Antibody substitutions against a Chromobacterium helix-turn-helix protein

The antibody Fv covered a surface of helices and loops on its target, a helix-turn-helix domain-containing protein from Chromobacterium. This surface combined aliphatic side chains, several lysines and exposed backbone, and extended to the C-terminal tail.

Target sequence: MTLNTLPIPRTLSTGEFAQAIGLQPQTIRKTYSKNGHALGIRPKKLPNGKLRWLEEDIVRLLKGDAV

Starting design: VH: QVQLVQSGAEVKKPGSSVKVSCKASGGKKGYYIFGWVRQAPGQGLEWVGSVVIDSGKTNYARKFQGRVTITADKSSNIAYMELTSLRFEDTAVYYCARVLRPYDPERKEYYSLLITVWGQGTTVTVSS VL: QSALTQPPSASGSPGQSVTISCTGTYNNIGRGNAVSWYQQHAGKVPKLMIFEDDIRQSGVPDRFSGSKSGNTASLTVSGLQAEDEADYYCSSYDSSTDLLVFGGGTKLTVL

Here is the predicted structure of the unmutated complex.
Amino acid sequence: MTLNTLPIPRTLSTGEFAQAIGLQPQTIRKTYSKNGHALGIRPKKLPNGKLRWLEEDIVRLLKGDAV
Amino acid sequence: QVQLVQSGAEVKKPGSSVKVSCKASGGKKGYYIFGWVRQAPGQGLEWVGSVVIDSGKTNYARKFQGRVTITADKSSNIAYMELTSLRFEDTAVYYCARVLRPYDPERKEYYSLLITVWGQGTTVTVSS
Amino acid sequence: QSALTQPPSASGSPGQSVTISCTGTYNNIGRGNAVSWYQQHAGKVPKLMIFEDDIRQSGVPDRFSGSKSGNTASLTVSGLQAEDEADYYCSSYDSSTDLLVFGGGTKLTVL
């Protein structure tokens, strides 16, 4: 299990998330702004306003698994 | 960026079979849901089914159950659609597609199937 | 017989607005499942225009807009241009079958 080797879960930037799923970063930001999530995934918002997306959630989206 | 490249056009006789391939590149290996969509001449888009490349799990539209087999080779990122007992009405362009399947944790259910990338299409002609 | 119902054709003159409807059932659009819209020019592959009911894909002009109410979704094309002449398909997720379903398509003609 990947979490057994890391004290903090891996996260991706909005740009990395967009690239993984074949959308543009601004499309992800627009979806988040409108819906509070993008494609069912709710990111963490850092104090500087940047969004971090859990890699585990993105992998589940790509594989079609439930969150 | 994810790209899907399909095998070339096929001409088949009624009663035979066809197997169309679709190779994905530009994404993470093993992280694909492949869909198949067909379009007969002058007609609309029709969902055939899908395969999850990692697990091999499939889901077929009822119209094609028993005649279609969708498979994937996770080592190469290639999906295949085989359609058997071909009829004249199976003449169509067959598209492969990269699909996302969003889940809504509040509803505890899936709420979307989204095609983000289309292959170039493979023309299958069934004629005598 | 498409799972989602669209008008077979629509038309408008340059600069006008045209709305294309897409009506489903409780098991898809009426359940609150997402609607997407695809554009297909003659002889070309389809292209994603709108997803999640009203989110435009990158590069899609803001004159394309989507909406959804009850069992019906709509695509509105304002400021109609010649290049908007194409076939338009809606799609949704059908919860009863776990399948993607399409509308029958609407041929949009620019007069």

Numbering ran sequentially along each chain, not by an antibody scheme. All structures and outcomes were computed, so each verdict came from a prediction rather than an assay. Each mutant was made from the incumbent, the best design at that point, and replaced it only if it fared better.

The heavy-chain P102T + Y111F mutant was predicted to bind the target less avidly than the incumbent. Pro102 in CDR-H3 had rested against target Leu39 and Leu61, whereas threonine reached only Leu39. Phenylalanine, lacking a hydroxyl, lost the hydrogen bond from Tyr111 to the backbone of target Gly40. Either loss could have mattered.

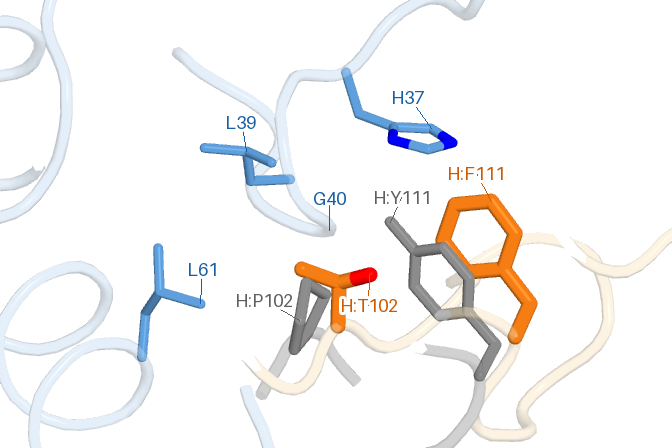
Heavy-chain P102T + Y111F near target Leu39, Gly40 and Leu61, with old side chains gray, new ones orange and target residues blue. In every panel, a dashed line is a polar contact in that particular model; some don't hold up in repeat predictions, and the text doesn't count them.

The binder with heavy-chain I33L + Y110V + light-chain F51Y roughly matched the incumbent in the prediction. Leu33 kept the contact with target Gly64, but Val110 lost the tyrosine's packing and backbone hydrogen bond at target Ala66. Tyr51, in the framework, preserved the ring's contacts and added a hydrogen bond to target Thr31, so gains may have offset losses.

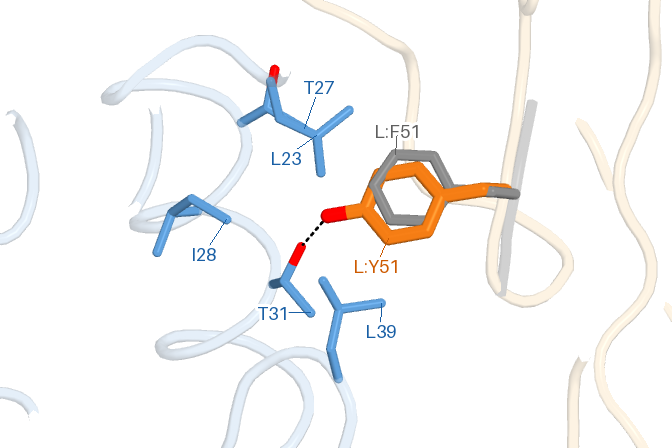
Light-chain F51Y near target Leu23, Thr27, Thr31 and Leu39.

Heavy-chain I33Y + Y111N + light-chain E52V made predicted binding little different. Tyr33 still lay against target Gly64, Asn111 gave up the bond to target Gly40, and Val52, like the glutamate before it, only grazed target Asn35. A new salt bridge between heavy-chain Lys28 and target Glu55 may have compensated.

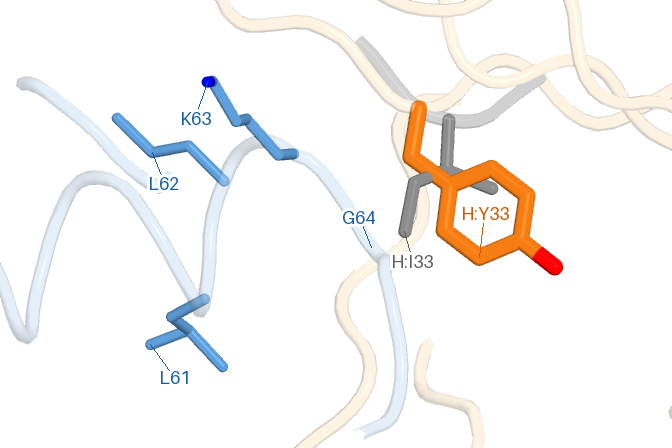
Heavy-chain I33Y near target Leu62, Lys63 and Gly64.

Next came heavy-chain Y31F + light-chain F51Y. Predicted affinity for the target worsened. Phe31 in CDR-H1 retained the tyrosine's packing against target Val59, Leu62 and Lys63, and Tyr51 again bonded to target Thr31, so the contacts did not explain the decline. Because F51Y had appeared in a neutral mutant, suspicion fell on Y31F, though it was not isolated.

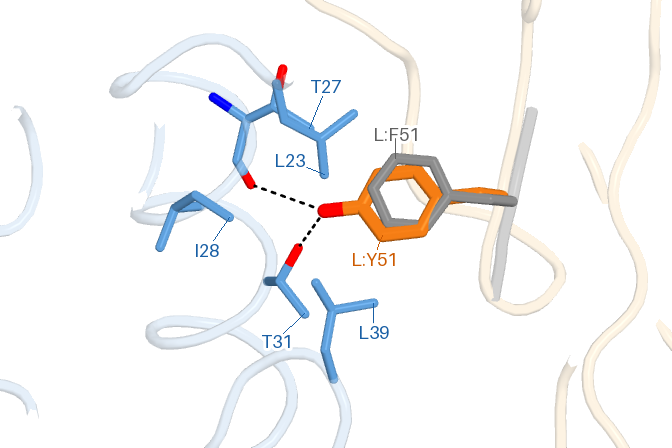
Light-chain F51Y beside target Leu23, Thr27, Thr31 and Leu39.

Against the target, the heavy-chain K28L + Y111K + light-chain R56W mutant was predicted to perform better than the incumbent. Lys28 in CDR-H1 had lacked a stable partner, whereas leucine met the hydrophobic target Leu62. Trp56 in CDR-L2 removed a positive charge beside target Lys30 and made a backbone hydrogen bond to it. Lys111 lost the bond to target Gly40, while heavy-chain Thr116 gained contacts with target Ile21, Gly22 and Leu23. All three substitutions were carried forward, their separate contributions unknown.

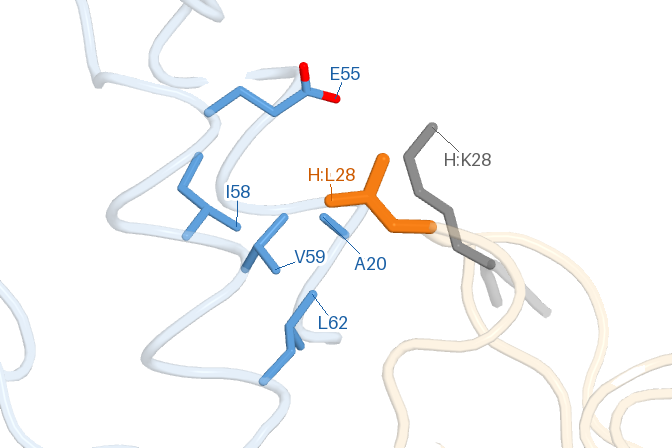
Heavy-chain K28L near target Glu55, Ile58 and Leu62.

The heavy-chain T116P mutant was expected to bind much as the incumbent did. Proline, which cannot donate a hydrogen bond, lost the bond to the backbone of target Ile21 and the contact with Gly22, but stayed against Leu23. That bond from CDR-H3 therefore seemed dispensable.

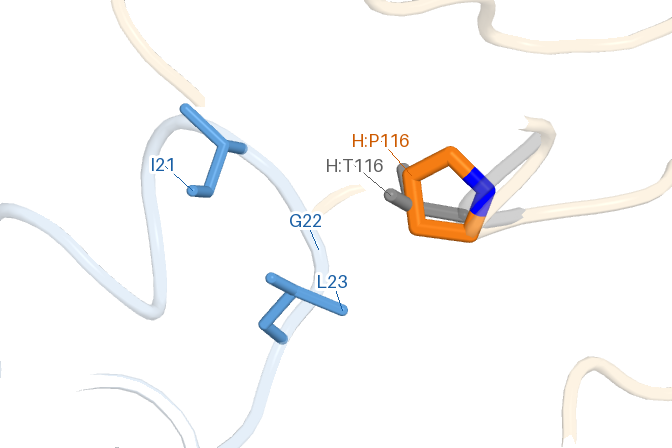
Heavy-chain T116P near target Ile21, Gly22 and Leu23.

The binder with light-chain E52Q was predicted to underperform the incumbent by a wide margin. Glu52 in CDR-L2 had by now formed a hydrogen bond to target Asn35, which glutamine only brushed. The salt bridge between heavy-chain Glu106 and target Arg42 also disappeared. A carboxylate may have been the better acceptor in this background, although valine had been tolerated in a combination before that bond formed.

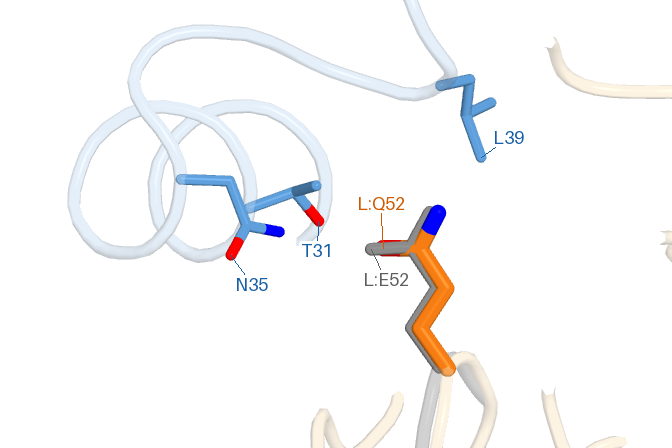
Light-chain E52Q near target Thr31, Asn35 and Leu39.

Heavy-chain I33Y + light-chain W56R made predicted binding weaker. In CDR-H1, Tyr33 lay against target Gly64, whereas isoleucine had contacted Lys63. Arg56 kept the backbone bond to target Lys30 but restored the like charge beside it. The pair did not reveal which change was responsible.

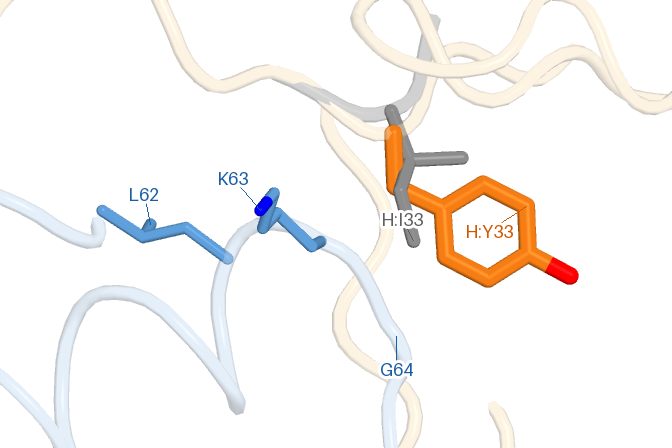
Heavy-chain I33Y beside target Leu62, Lys63 and Gly64.

Heavy-chain Y32R + Y110F followed. Computed affinity worsened sharply. Arg32 packed against target Leu62 and Lys63, where tyrosine had only skimmed Leu62, but heavy-chain Tyr31 lost its own contact with that leucine. Phe110 lay along the target's tail without the tyrosine's hydrogen bonds to the Gly64 and Ala66 backbone. The added packing apparently could not repay these losses.

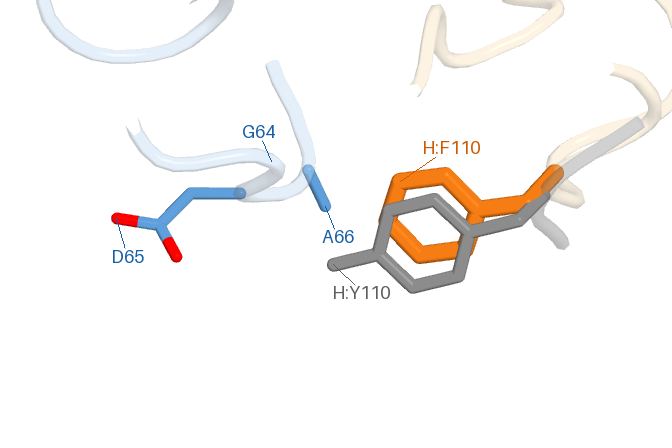
Heavy-chain Y110F near target Gly64, Asp65 and Ala66.

Against the target, the heavy-chain D54Q + P102L + Y103L mutant performed far worse than the incumbent in the prediction. Neutral Gln54 in CDR-H2 lost the salt bridge to target Lys63, and Leu103 lost the aromatic ring's contacts with target Ala66 and Val67. Leu102 kept both of proline's partners, target Leu39 and Leu61, making the other two substitutions likelier causes.

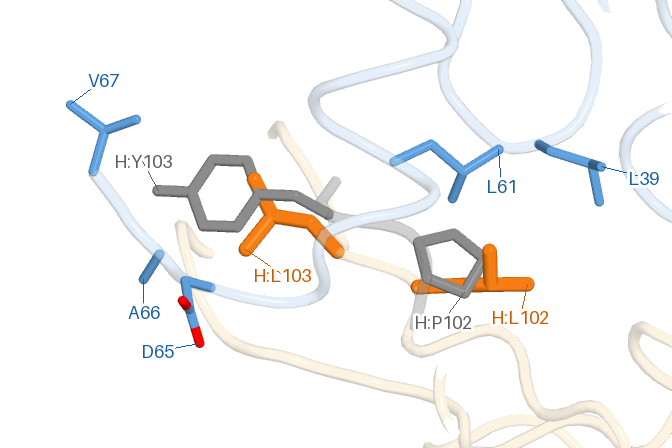
Heavy-chain P102L + Y103L near target Leu39, Leu61, Ala66 and Val67.

The heavy-chain T116Q mutant was predicted to bind far less avidly than the incumbent. Glutamine kept the backbone bond to target Ile21 but left Leu23, and light-chain contacts with target Lys30 and Thr31 fell away. Since the tolerated proline had lost the bond and kept the Leu23 contact, compact packing seemed to matter more here than hydrogen bonding.

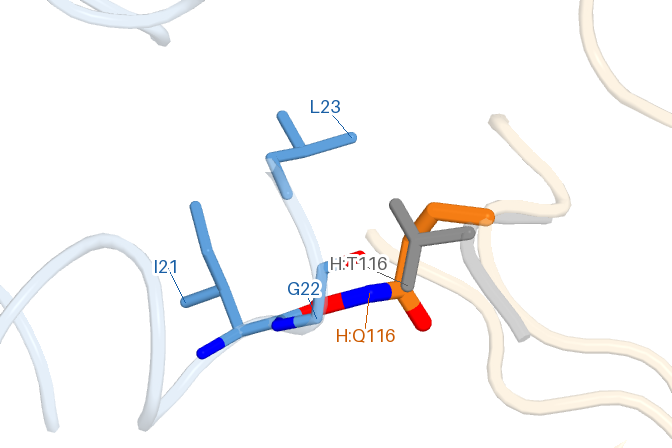
Heavy-chain T116Q near target Ile21, Gly22 and Leu23.

The binder with heavy-chain L100F was expected to underperform the incumbent severely. Leu100 in CDR-H3 had nestled against target Ile21 and Leu61, and phenylalanine kept both while adding Leu62. No lost contact explained the drop, but the rigid ring may have fitted this hydrophobic patch poorly.

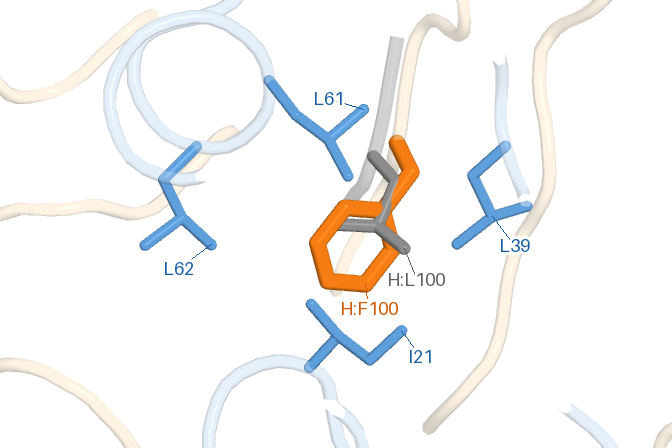
Heavy-chain L100F near target Ile21, Leu61 and Leu62.

Heavy-chain I53S made predicted binding stronger. Neither residue at this CDR-H2 position had a lasting contact with the target, so the gain had no direct explanation. A small polar side chain may have better suited the loop presenting heavy-chain Asp54. The mutant became the incumbent.

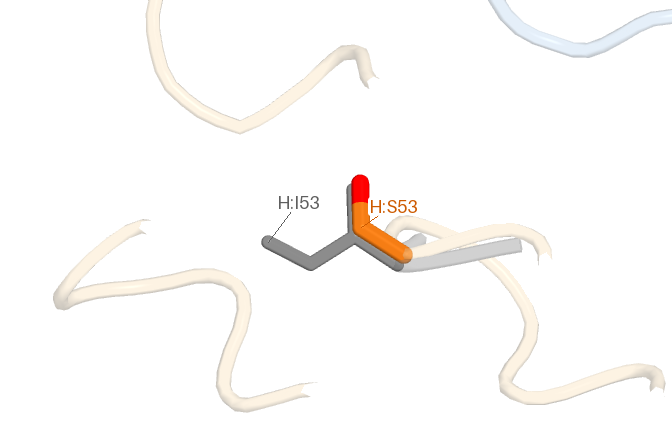
Heavy-chain I53S, with no target residue close enough to be drawn.

Heavy-chain F34Y + light-chain F51M came next. Predicted affinity improved. Tyr34, like the phenylalanine it replaced, made no consistent target contact. Flexible Met51 reached target Leu23 and Thr27, where the incumbent's ring had met only Thr27. Heavy-chain Leu28 also gained target Ile58, and heavy-chain Lys29 formed a salt bridge with target Glu55. Both substitutions were kept, and neither could be credited alone.

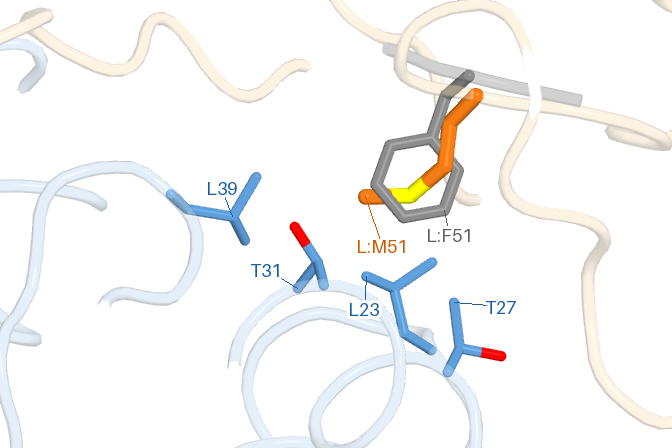
Light-chain F51M near target Leu23, Thr27, Thr31 and Leu39.

Against the target, the heavy-chain R98Q mutant was predicted to perform on par with the incumbent. Arg98 in CDR-H3 had bonded to the backbone of target Ala20, whereas glutamine bonded to that of Ile21 and leaned against it. A neutral hydrogen-bond donor apparently sufficed.

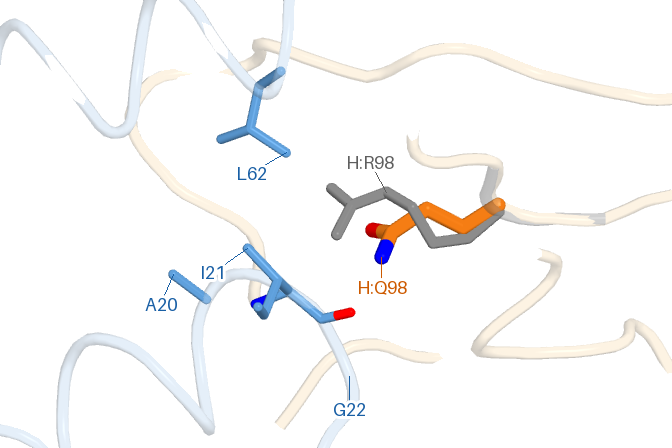
Heavy-chain R98Q near target Ala20, Ile21 and Gly22.

The light-chain W56R mutant was expected to bind about as well as the incumbent. Arginine lost tryptophan's packing against target Lys30 and brought back the like charge, but the backbone hydrogen bond survived. This side chain thus seemed to matter little in this background, which cautioned against attributing earlier outcomes to it alone.

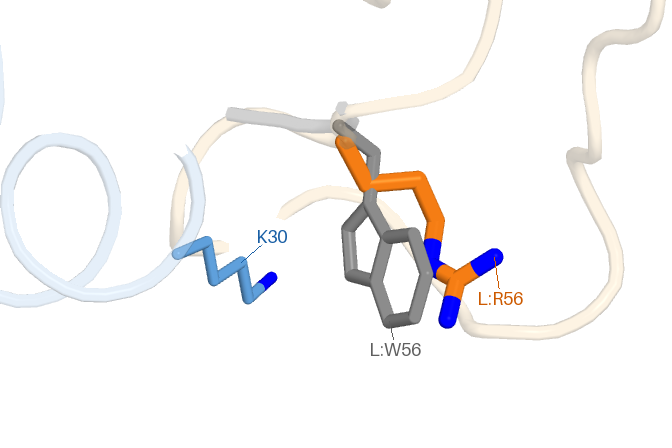
Light-chain W56R near target Lys30.

The binder with heavy-chain L28S + light-chain D54N underperformed the incumbent in the prediction. Small, polar Ser28 abandoned leucine's contacts with target Ile58 and Leu62. In CDR-L2, Asn54 reduced the salt bridge with target Lys34 to a hydrogen bond. Either the lost packing or the lost charge could have been the cause.

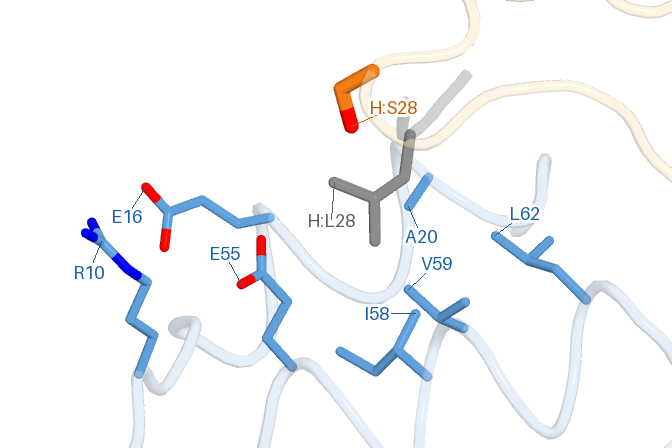
Heavy-chain L28S near target Glu16, Ala20, Ile58 and Leu62.

Heavy-chain L100W made predicted binding much weaker. Tryptophan retained leucine's partners and added target Leu62 and a backbone bond to Ile21, while heavy-chain Lys29 lost its salt bridge to target Glu55. Together with L100F, this suggested that aromatic bulk at this position strained the surrounding fit.

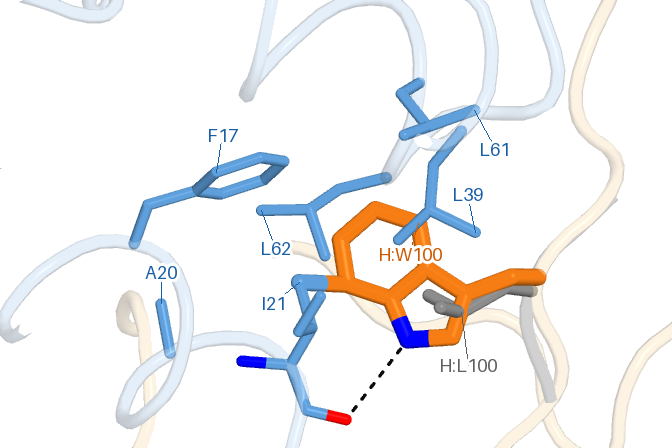
Heavy-chain L100W near target Ile21, Leu39, Leu61 and Leu62.

The best design carried heavy-chain K28L + F34Y + I53S + Y111K and light-chain F51M + R56W, and was predicted to bind far better than the starting design.

Final design: VH: QVQLVQSGAEVKKPGSSVKVSCKASGGLKGYYIYGWVRQAPGQGLEWVGSVVSDSGKTNYARKFQGRVTITADKSSNIAYMELTSLRFEDTAVYYCARVLRPYDPERKEYKSLLITVWGQGTTVTVSS VL: QSALTQPPSASGSPGQSVTISCTGTYNNIGRGNAVSWYQQHAGKVPKLMIMEDDIWQSGVPDRFSGSKSGNTASLTVSGLQAEDEADYYCSSYDSSTDLLVFGGGTKLTVL

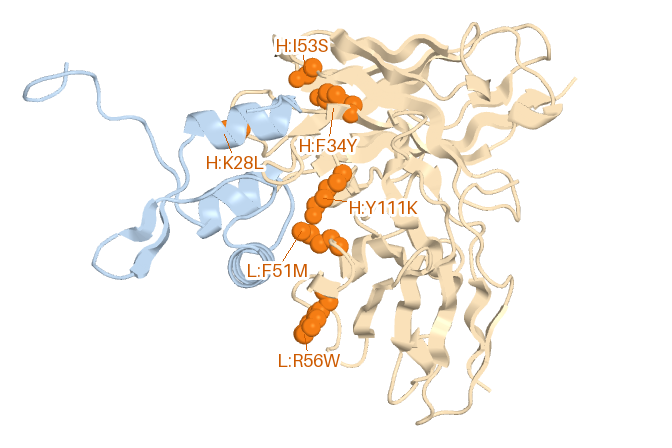
The whole final complex, with the target pale blue, the binder pale orange and side chains that differ from the start as orange spheres.

Overall, the predictions favored moderately sized nonpolar side chains against the target's aliphatic surface. Heavy-chain Leu100 and Pro102 covered target Ile21, Leu39 and Leu61, and heavy-chain Leu28 covered target Ile58 and Leu62. Target Leu23 was met by light-chain Met51 and a compact threonine or proline at heavy-chain position 116. Heavy-chain Tyr31, Tyr103 and Tyr110 lined the target's last helix and tail, although they were changed only in combinations.

The favored designs also placed heavy-chain Asp54 opposite target Lys63, light-chain Asp54 opposite target Lys34 and light-chain Glu52 beside target Asn35. Away from the contacts, serine was preferred to isoleucine at heavy-chain position 53. The predictions argued against aromatic rings at heavy-chain position 100, glutamine at heavy-chain position 116 and amides in place of those acids, and less certainly against removing the hydroxyls of heavy-chain Tyr31 and Tyr110.